Designing a minibinder for coactosin-like protein

Target, coactosin-like protein: MATKIDKEACRAAYNLVRDDGSAVIWVTFRYDGATIVPGDQGADYQHFIQQCTDDVRLFAFVRFTTGDAMSKRSKFALITWIGEDVSGLQRAKTGTDKTLVKEVVQNFAKEFVISDRKELEEDFIRSELKKAGGANYDAQSE

Starting binder: STERRILALYKVSDALDAMLDREEDEVDATGSPAAAAAVVVLEAQIATVNARMIYLFALLDREEEEAEEEEGGGGHHHHHHQ

Predicted complex (target, then binder):
């Protein structure tokens, strides 16, 4: 079954996270049968991590604010979570399906494919985004 | 088998993604024109592998539908898996 994506709904979720005025800092994209649709959203990064269980595959778009309190900057990550109990075929399918998500989620500093929950830890992601920060992809490449 | 071909291509895609990540890091760190050119090539290679896997997923679905039709029409005493 060819995977589809609800582009309008997923674009709205993407735009909500990109809006620095929004309290929502993360959204997931989940499978509803063969269609990728918006899932959960929130302001608490730990709540996002709770969605990432061993039997789940999903995508997430997340805002990380960096800098000091006087000069905030936002960097965005596209995260593909593939739990360790997901089959090899489903893992490969998710890999091809992320190209559909990237048609909607177009501007981010870095993408991650993660199966180990330790790599979801906020400090780890922030450290990886800092390495990419010299180019400032999400602010400049439009 | 179609499944094994998909899994082999996924391993190739995974290796290409790792190479792409390293080249993107080099572009970010140094602005290397060679690394930037490598990024373009790797992105094209990844797109080609993805298109092949998408084709093979469609083929796998068809083979599974055909196997179900044959299973319903005849008894089973052979197994194609090793």
């Amino acid at each position: 079954m060819a995977t589809k994506i609800d582009k309008e709904a997923c674009r709205a979720a993407y735009n909500l996270v990109r809006d620095d005025g929004s309290a929502v800092i993360w959204v997931t994209f989940r499978y509803d049968g063969a269609t990728i649709v918006p899932g959960d959203q929130g302001a608490d990064y730990q709540h996002f991590i709770q969605q990432c269980t061993d039997d789940v595959r999903l995508f997430a778009f997340v805002r990380f604010t960096t800098g000091d309190a006087m000069s905030k900057r936002s960097k965005f990550a596209l995260i593909t979570w593939i739990g360790e109990d997901v089959s090899g075929l489903q893992r490969a399918k998710t890999g091809t399906d992320k190209t559909l998500v990237k048609e909607v989620v177009q501007n981010f500093a870095k993408e991650f494919v993660i199966s180990d929950r330790k790599e979801l830890e906020e400090d780890f992601i922030r450290s990886e985004l800092k390495k990419a920060g010299g180019a400032n992809y999400d602010a400049q490449s439009e | 088998s179609t499944e094994r071909r998909i899994l082999a291509l996924y391993k190739v895609s995974d290796a290409l993604d790792a190479m792409l990540d390293r080249e993107e890091d080099e572009v970010d760190a140094t602005g290397s024109p060679a690394a930037a050119a490598a990024v373009v090539v790797l992105e094209a290679q990844i797109a080609t592998v993805n298109a092949r896997m998408i084709y093979l997923f469609a083929l796998l679905d068809r083979e599974e539908e055909e196997a179900e039709e044959e299973e319903g029409g005849g008894g089973h005493h052979h197994h194609h898996h090793q």

The binder's two helices lie against a target surface that includes Gly88, Leu89, Ala92, Lys93 and Thr96, and they also reach the target's Lys110 and Met1. All structures and binding effects here are computed, not measured. Each design is made from, and compared with, the best one so far, called the reference. Mutations are always in the binder, and the residues they are said to contact are the target's.

1. Problem: Ile6 rests on the target's Leu89, Asn50 on Thr96, and Phe57 on Leu89, Ala92 and Lys93. What do I6V, N50E and F57H do? Solution: Predicted binding is much weaker, and no reliable pose emerges. A shorter side chain and a more polar ring may undermine nonpolar packing, though the new charge could also contribute.

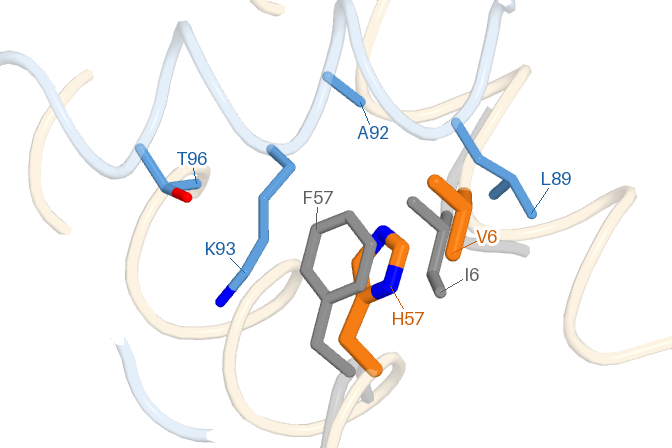
F57H and I6V on the earlier pose near Leu89, Ala92, Lys93 and Thr96, with old side chains gray, new ones orange and target residues blue. Each close-up shows one of several predicted models, with close polar atoms joined by dashes; a bond that most other predictions lack is treated as absent in the text.

2. Problem: Asp17 grazes Lys98, Asp28 grazes Lys131, Ala132 and Ala135, and Asp61 hydrogen-bonds to the backbone of the target's Met1. How do D17W, D28V and D61R fare? Solution: Computed binding goes down. Trp17 meets Glu111, Val28 only brushes Lys131, and Arg61 touches Met1 and Ala2 without the hydrogen bond. Binder Asp25 loses its salt bridge to Lys110. Arg61 also approaches Lys93, so repulsion may add to these losses.

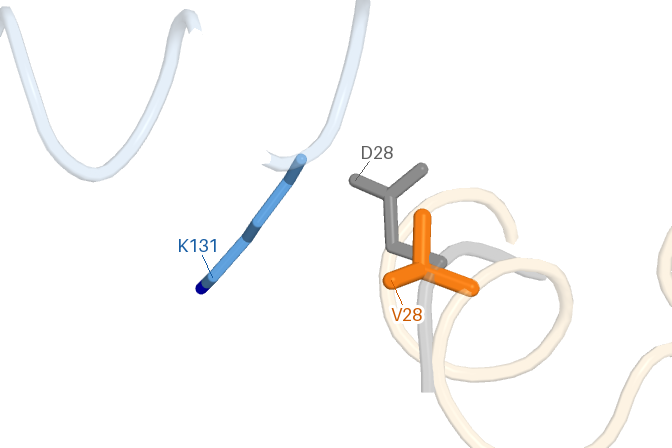
D28V near Lys131, with the old binder laid onto the new pose.

3. Problem: Val41 and Glu43 make no lasting target contact. Do V41R and E43T matter? Solution: They are predicted to be harmless. The new side chains also stay clear of the target, which probably explains it.

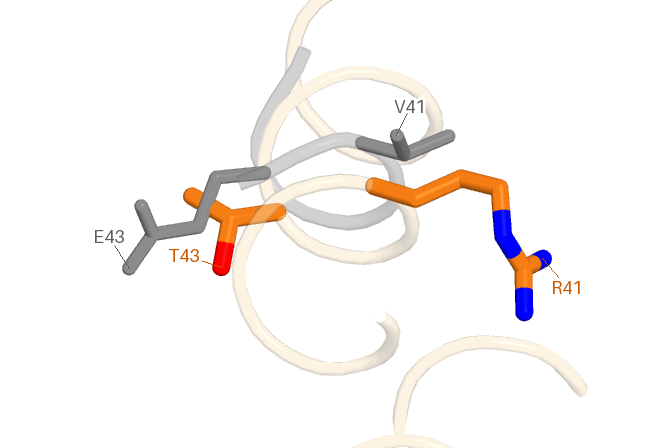
V41R and E43T, with no target residue close enough to draw.

4. Problem: Tyr10 lies against Arg91 and Ala92, Ser13 has no steady partner, and Met53 rests on Thr96. What follows from Y10N, S13A and M53K? Solution: Predicted binding is about the same. Asn10 keeps only Ala92, and Ala13 stays free. Lys53 retains Thr96 and hydrogen-bonds to Ala92's backbone; its long carbon chain may stand in for methionine's.

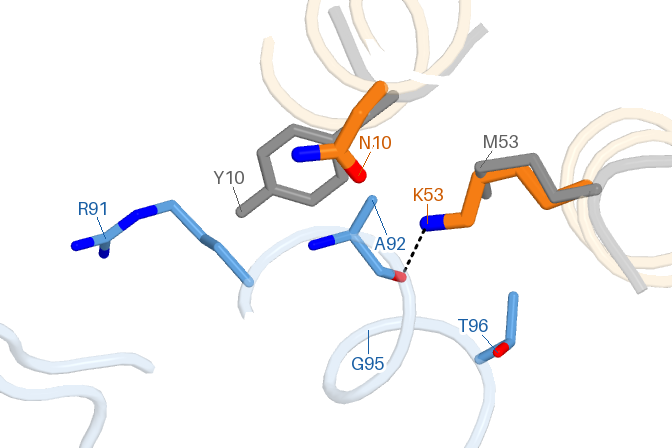
M53K and Y10N near Arg91, Ala92 and Thr96.

5. Problem: Asp17 only skims Lys98, and Glu24 has no regular contact. What about D17E with E24K? Solution: The pair is expected to enhance affinity, and this design becomes the reference. Glu17 forms a salt bridge with Lys98, despite lying near the similarly charged Glu111, while Lys24 finds no partner. Glutamate's extra reach is a plausible cause, though neither mutation is tested alone.

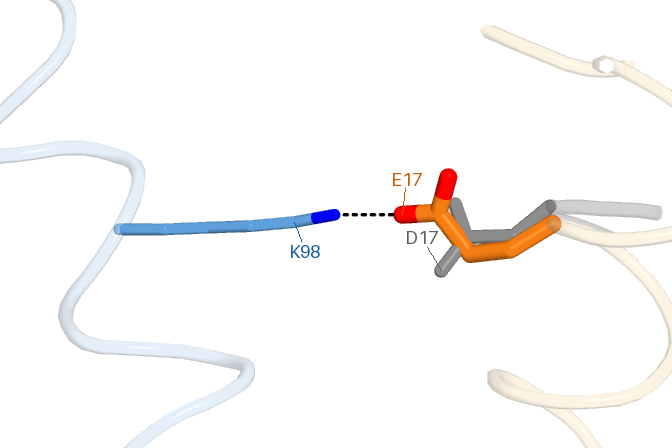
D17E beside Lys98.

6. Problem: Ile6 touches Leu89, Asp21 pairs with Lys110 in this reference, and Asp61 bonds to the target's Met1. What happens with I6T, D21A and D61T? Solution: The set is predicted to be harmful. Both threonines preserve their contacts, but Ala21 loses the salt bridge. That loss may contribute, as may placing polar Thr6 against a leucine.

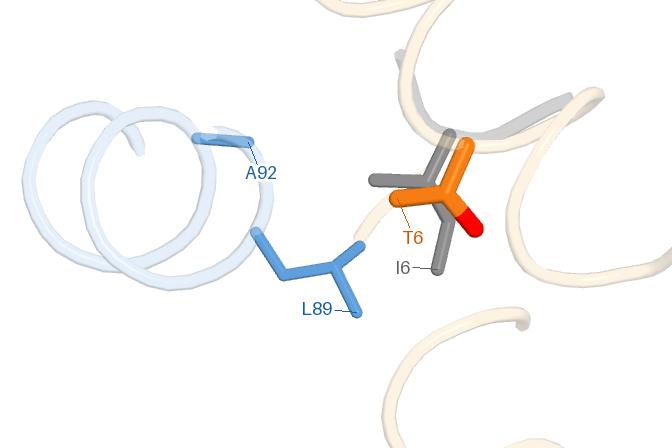
I6T near Leu89 and Ala92.

7. Problem: Glu3 touches Leu89, Tyr10 touches Arg91 and Ala92, and Asp28 touches Ala132. How do E3A, Y10N and D28Y change things? Solution: Computed binding goes up, making this the new reference. Ala3 keeps Leu89, Asn10 keeps Ala92, and Tyr28 spreads across Lys131, Ala132 and Gly133. The ring's broader contact is the likeliest source, since Y10N brought no evident gain in design 4.

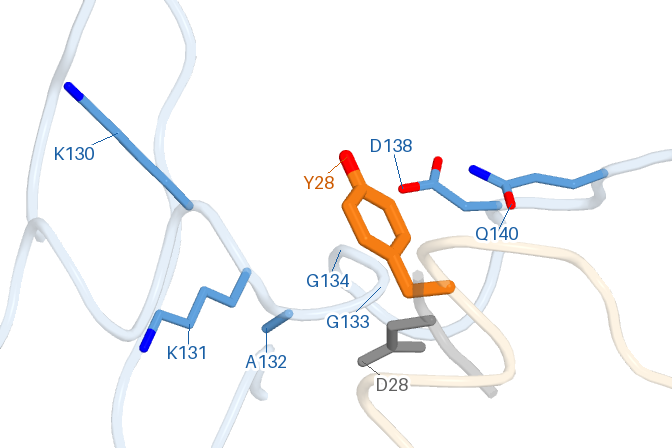
D28Y near Lys131, Ala132 and Gly133.

8. Problem: Asp14, Ala15 and Glu64 have no persistent contacts. Do D14V, A15R and E64Y make a difference? Solution: Expected affinity hardly changes. The pose shifts, but none of the new residues engages the target.

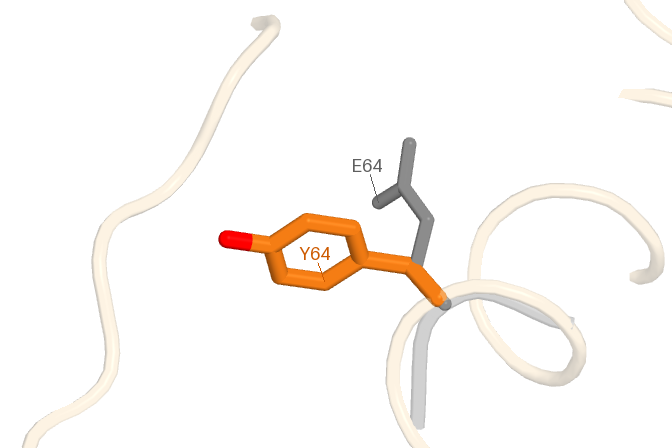
E64Y, with no target residue within drawing range.

9. Problem: Ala3 sits on Leu89, and Asp21 pairs with Lys110. What is the effect of A3E and D21S? Solution: Predicted binding holds steady. Glu3 still touches Leu89, binder Leu60 joins it, and Ser21 just brushes Lys110. The Asp21 bridge appears dispensable here, perhaps because binder Asp25 also pairs with that lysine.

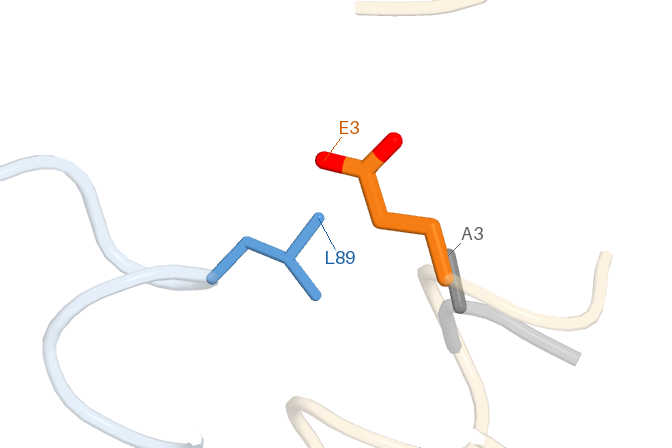
A3E beside Leu89.

10. Problem: Ala3 contacts Leu89, and Glu17 bridges to Lys98. How does the binder respond to A3R and E17L? Solution: They are predicted to destabilize the complex. Arg3 scarcely reaches Leu89, although binder Leu60 now does, and Leu17 only grazes Lys98. Leucine cannot pair with a charge, which probably accounts for part of the decline.

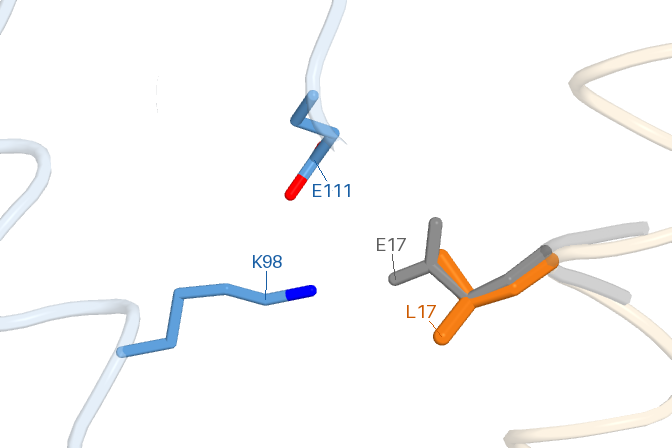
E17L near Lys98 and Glu111.

11. Problem: Glu17 pairs with Lys98, while Phe57 covers Ala92 and Lys93. What do E17D and F57I bring? Solution: Predicted binding is weaker. Asp17 manages the salt bridge here and binder Leu60 gains Leu89, but Ile57 touches only Lys93. A branched side chain may cover this surface less well than a flat ring, though the shorter acid could matter too.

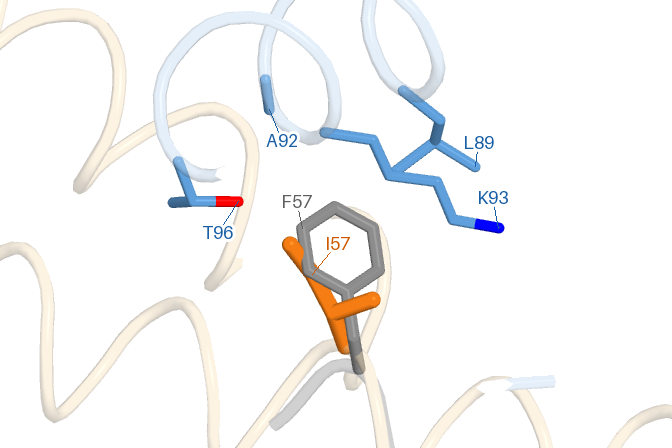
F57I near Leu89, Ala92, Lys93 and Thr96.

12. Problem: Asn10 touches Ala92, Asp21 bridges to Lys110, and Ser32 has no steady partner. What comes of N10L, D21E and S32R? Solution: They are expected to reduce affinity. Leu10 adds Arg91, which also pairs with binder Asp14, and Arg32 stays free. Glu21 keeps Lys110 but nears the acidic Glu128, while the binder's Glu17 and Asp25 lose their bridges. This disturbed charge network may outweigh the gains.

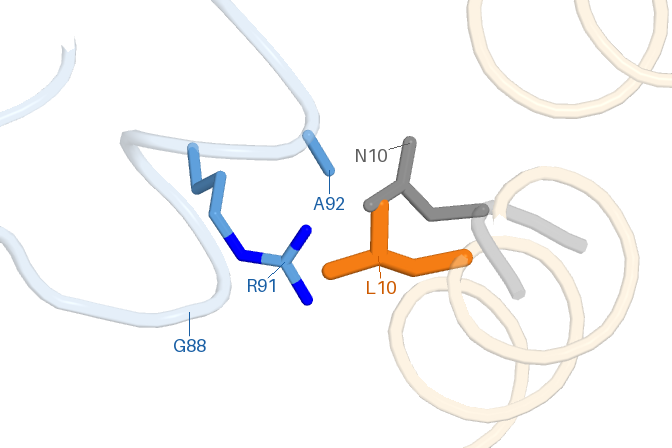
N10L near Gly88, Arg91 and Ala92.

13. Problem: Leu7 lies on Gly88 and Leu89, and Thr30 makes no lasting contact. What about L7F and T30N? Solution: Computed binding drops. Phe7 keeps the same partners and Asn30 has none. Leu89 gains the binder's Phe57 and Leu60 but loses its Ala3. These contacts do not clearly explain the result.

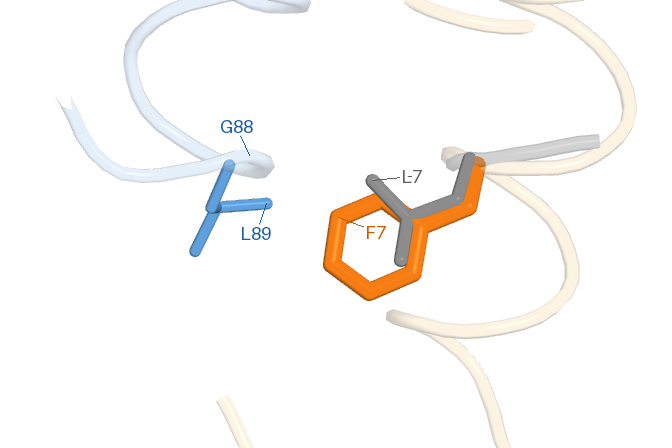
L7F beside Gly88 and Leu89.

14. Problem: Ala3 touches Leu89, Asn10 touches Ala92, and His76 has no regular partner. Do A3E, N10D and H76R alter the picture? Solution: The set is predicted to be harmless. Glu3 and Asp10 keep those contacts, and Arg76 stays free. Binder Leu60 reaches Leu89, and binder Asp25 no longer sits near Glu128. Aspartate probably fits because it resembles asparagine in shape.

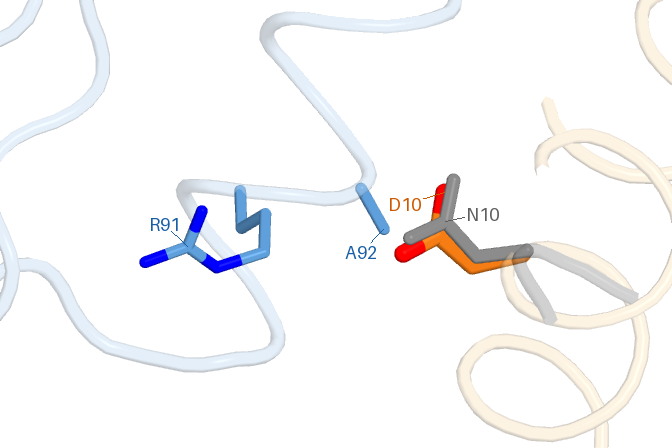
N10D near Arg91 and Ala92.

15. Problem: Tyr28 spans Lys131 to Gly133, and Met53 rests on Thr96. How do Y28F and M53A fare? Solution: Computed binding falls sharply, leaving no dependable pose. Phenylalanine lacks only a hydroxyl, whereas alanine removes most of the side chain that meets Thr96, so M53A is the stronger suspect.

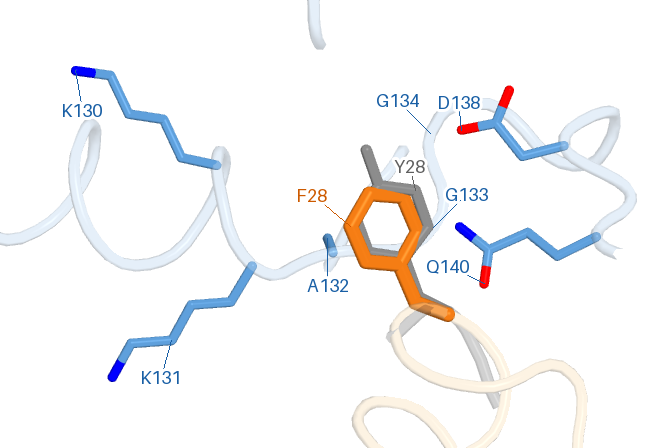
Y28F on the earlier pose, near Lys131, Ala132 and Gly133.

16. Problem: Asp25 pairs with Lys110, Asn50 skims Thr96 and Thr99, and Phe57 covers Ala92 and Lys93. What results from D25Y, N50H and F57W? Solution: They are predicted to be very harmful. Tyr25 meets Lys131, His50 meets Thr96, and Trp57 trades Ala92 for Leu89. Binder Tyr28 bonds to Lys130's backbone but leaves Ala132, binder Ile54 leaves Thr96, and Lys110 loses its bridges to positions 21 and 25. The bulkier residues may push the helices out of place.

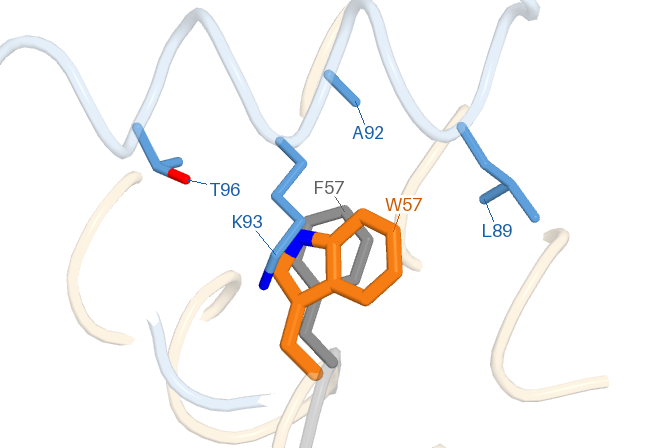
F57W near Leu89, Ala92, Lys93 and Thr96.

17. Problem: Ala3 touches Leu89, Asp21 pairs with Lys110, and Tyr28 spans Lys131 to Gly133. What do A3E, D21S and Y28F do together? Solution: Predicted binding is essentially unchanged. Glu3, Ser21 and binder Leu60 behave as in design 9, and Phe28 keeps the tyrosine's contacts. Only Y28F separates the two designs, so the hydroxyl seems unnecessary, which further implicates M53A in design 15.

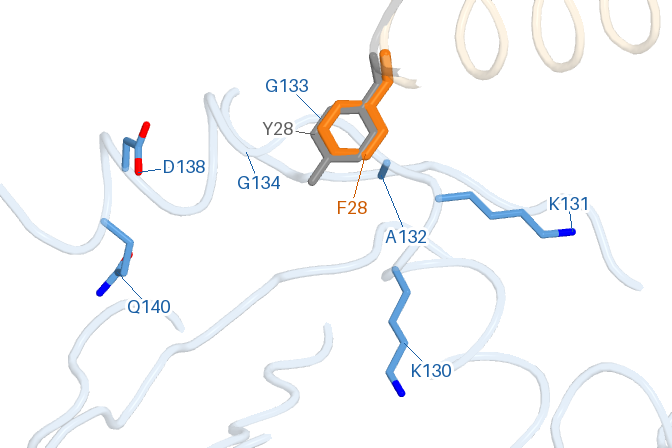
Y28F near Lys131, Ala132 and Gly133.

18. Problem: Asp21 bridges to Lys110, and Phe57 lies on Ala92 and Lys93. What is the outcome of D21R and F57Y? Solution: They are expected to reduce affinity greatly, and no trustworthy pose is found. Arg21 may repel Lys110, or the added hydroxyl may fit poorly against the target's helix; the two cannot be separated.

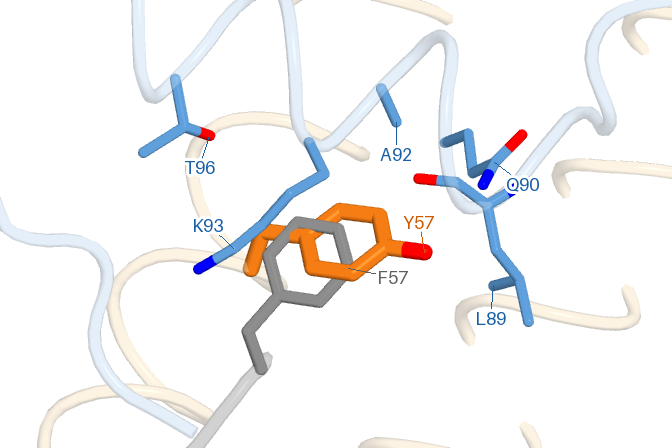
F57Y near Leu89, Ala92, Lys93 and Thr96.

Design 7 is the best overall, carrying E3A, Y10N, D17E, E24K and D28Y. Its modelled interface is confident, and its predicted binding is far stronger than the starting binder's.

Final binder: STARRILALNKVSDALEAMLDREKDEVYATGSPAAAAAVVVLEAQIATVNARMIYLFALLDREEEEAEEEEGGGGHHHHHHQ

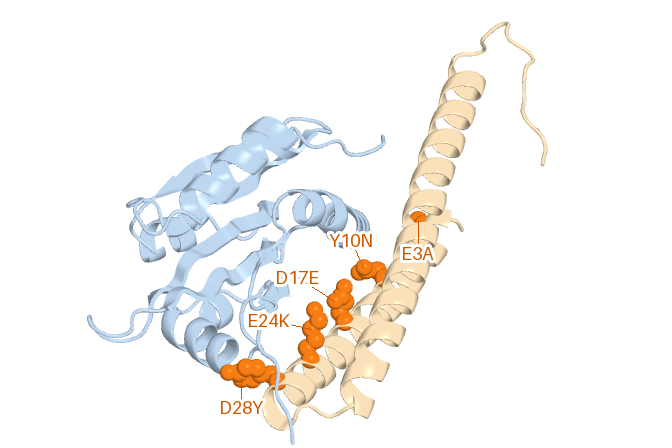
The final complex, with the target pale blue, the binder pale orange and side chains that differ from the start as orange spheres.

For the target's surface from Gly88 to Thr96, the predictions favor nonpolar packing by binder Ile6, Leu7, Ile54 and Phe57, plus a long side chain, methionine or lysine, at 53. Every design replacing Phe57 has weaker predicted binding, though always alongside other mutations. Binder position 3 accepts alanine or glutamate, and position 10 asparagine or aspartate.

Beyond that surface, the predictions favor acids facing the target's lysines: Glu17 for Lys98, and Asp25 and Asp21 for Lys110, although serine can serve at 21. They also favor tyrosine or phenylalanine at 28, across the target's Lys131 to Gly133, and keeping Asp61 by the target's Met1. They argue against shrinking position 53, removing the acid at 17 or 25, and placing arginine at 21 or 61, near the target's positive charges.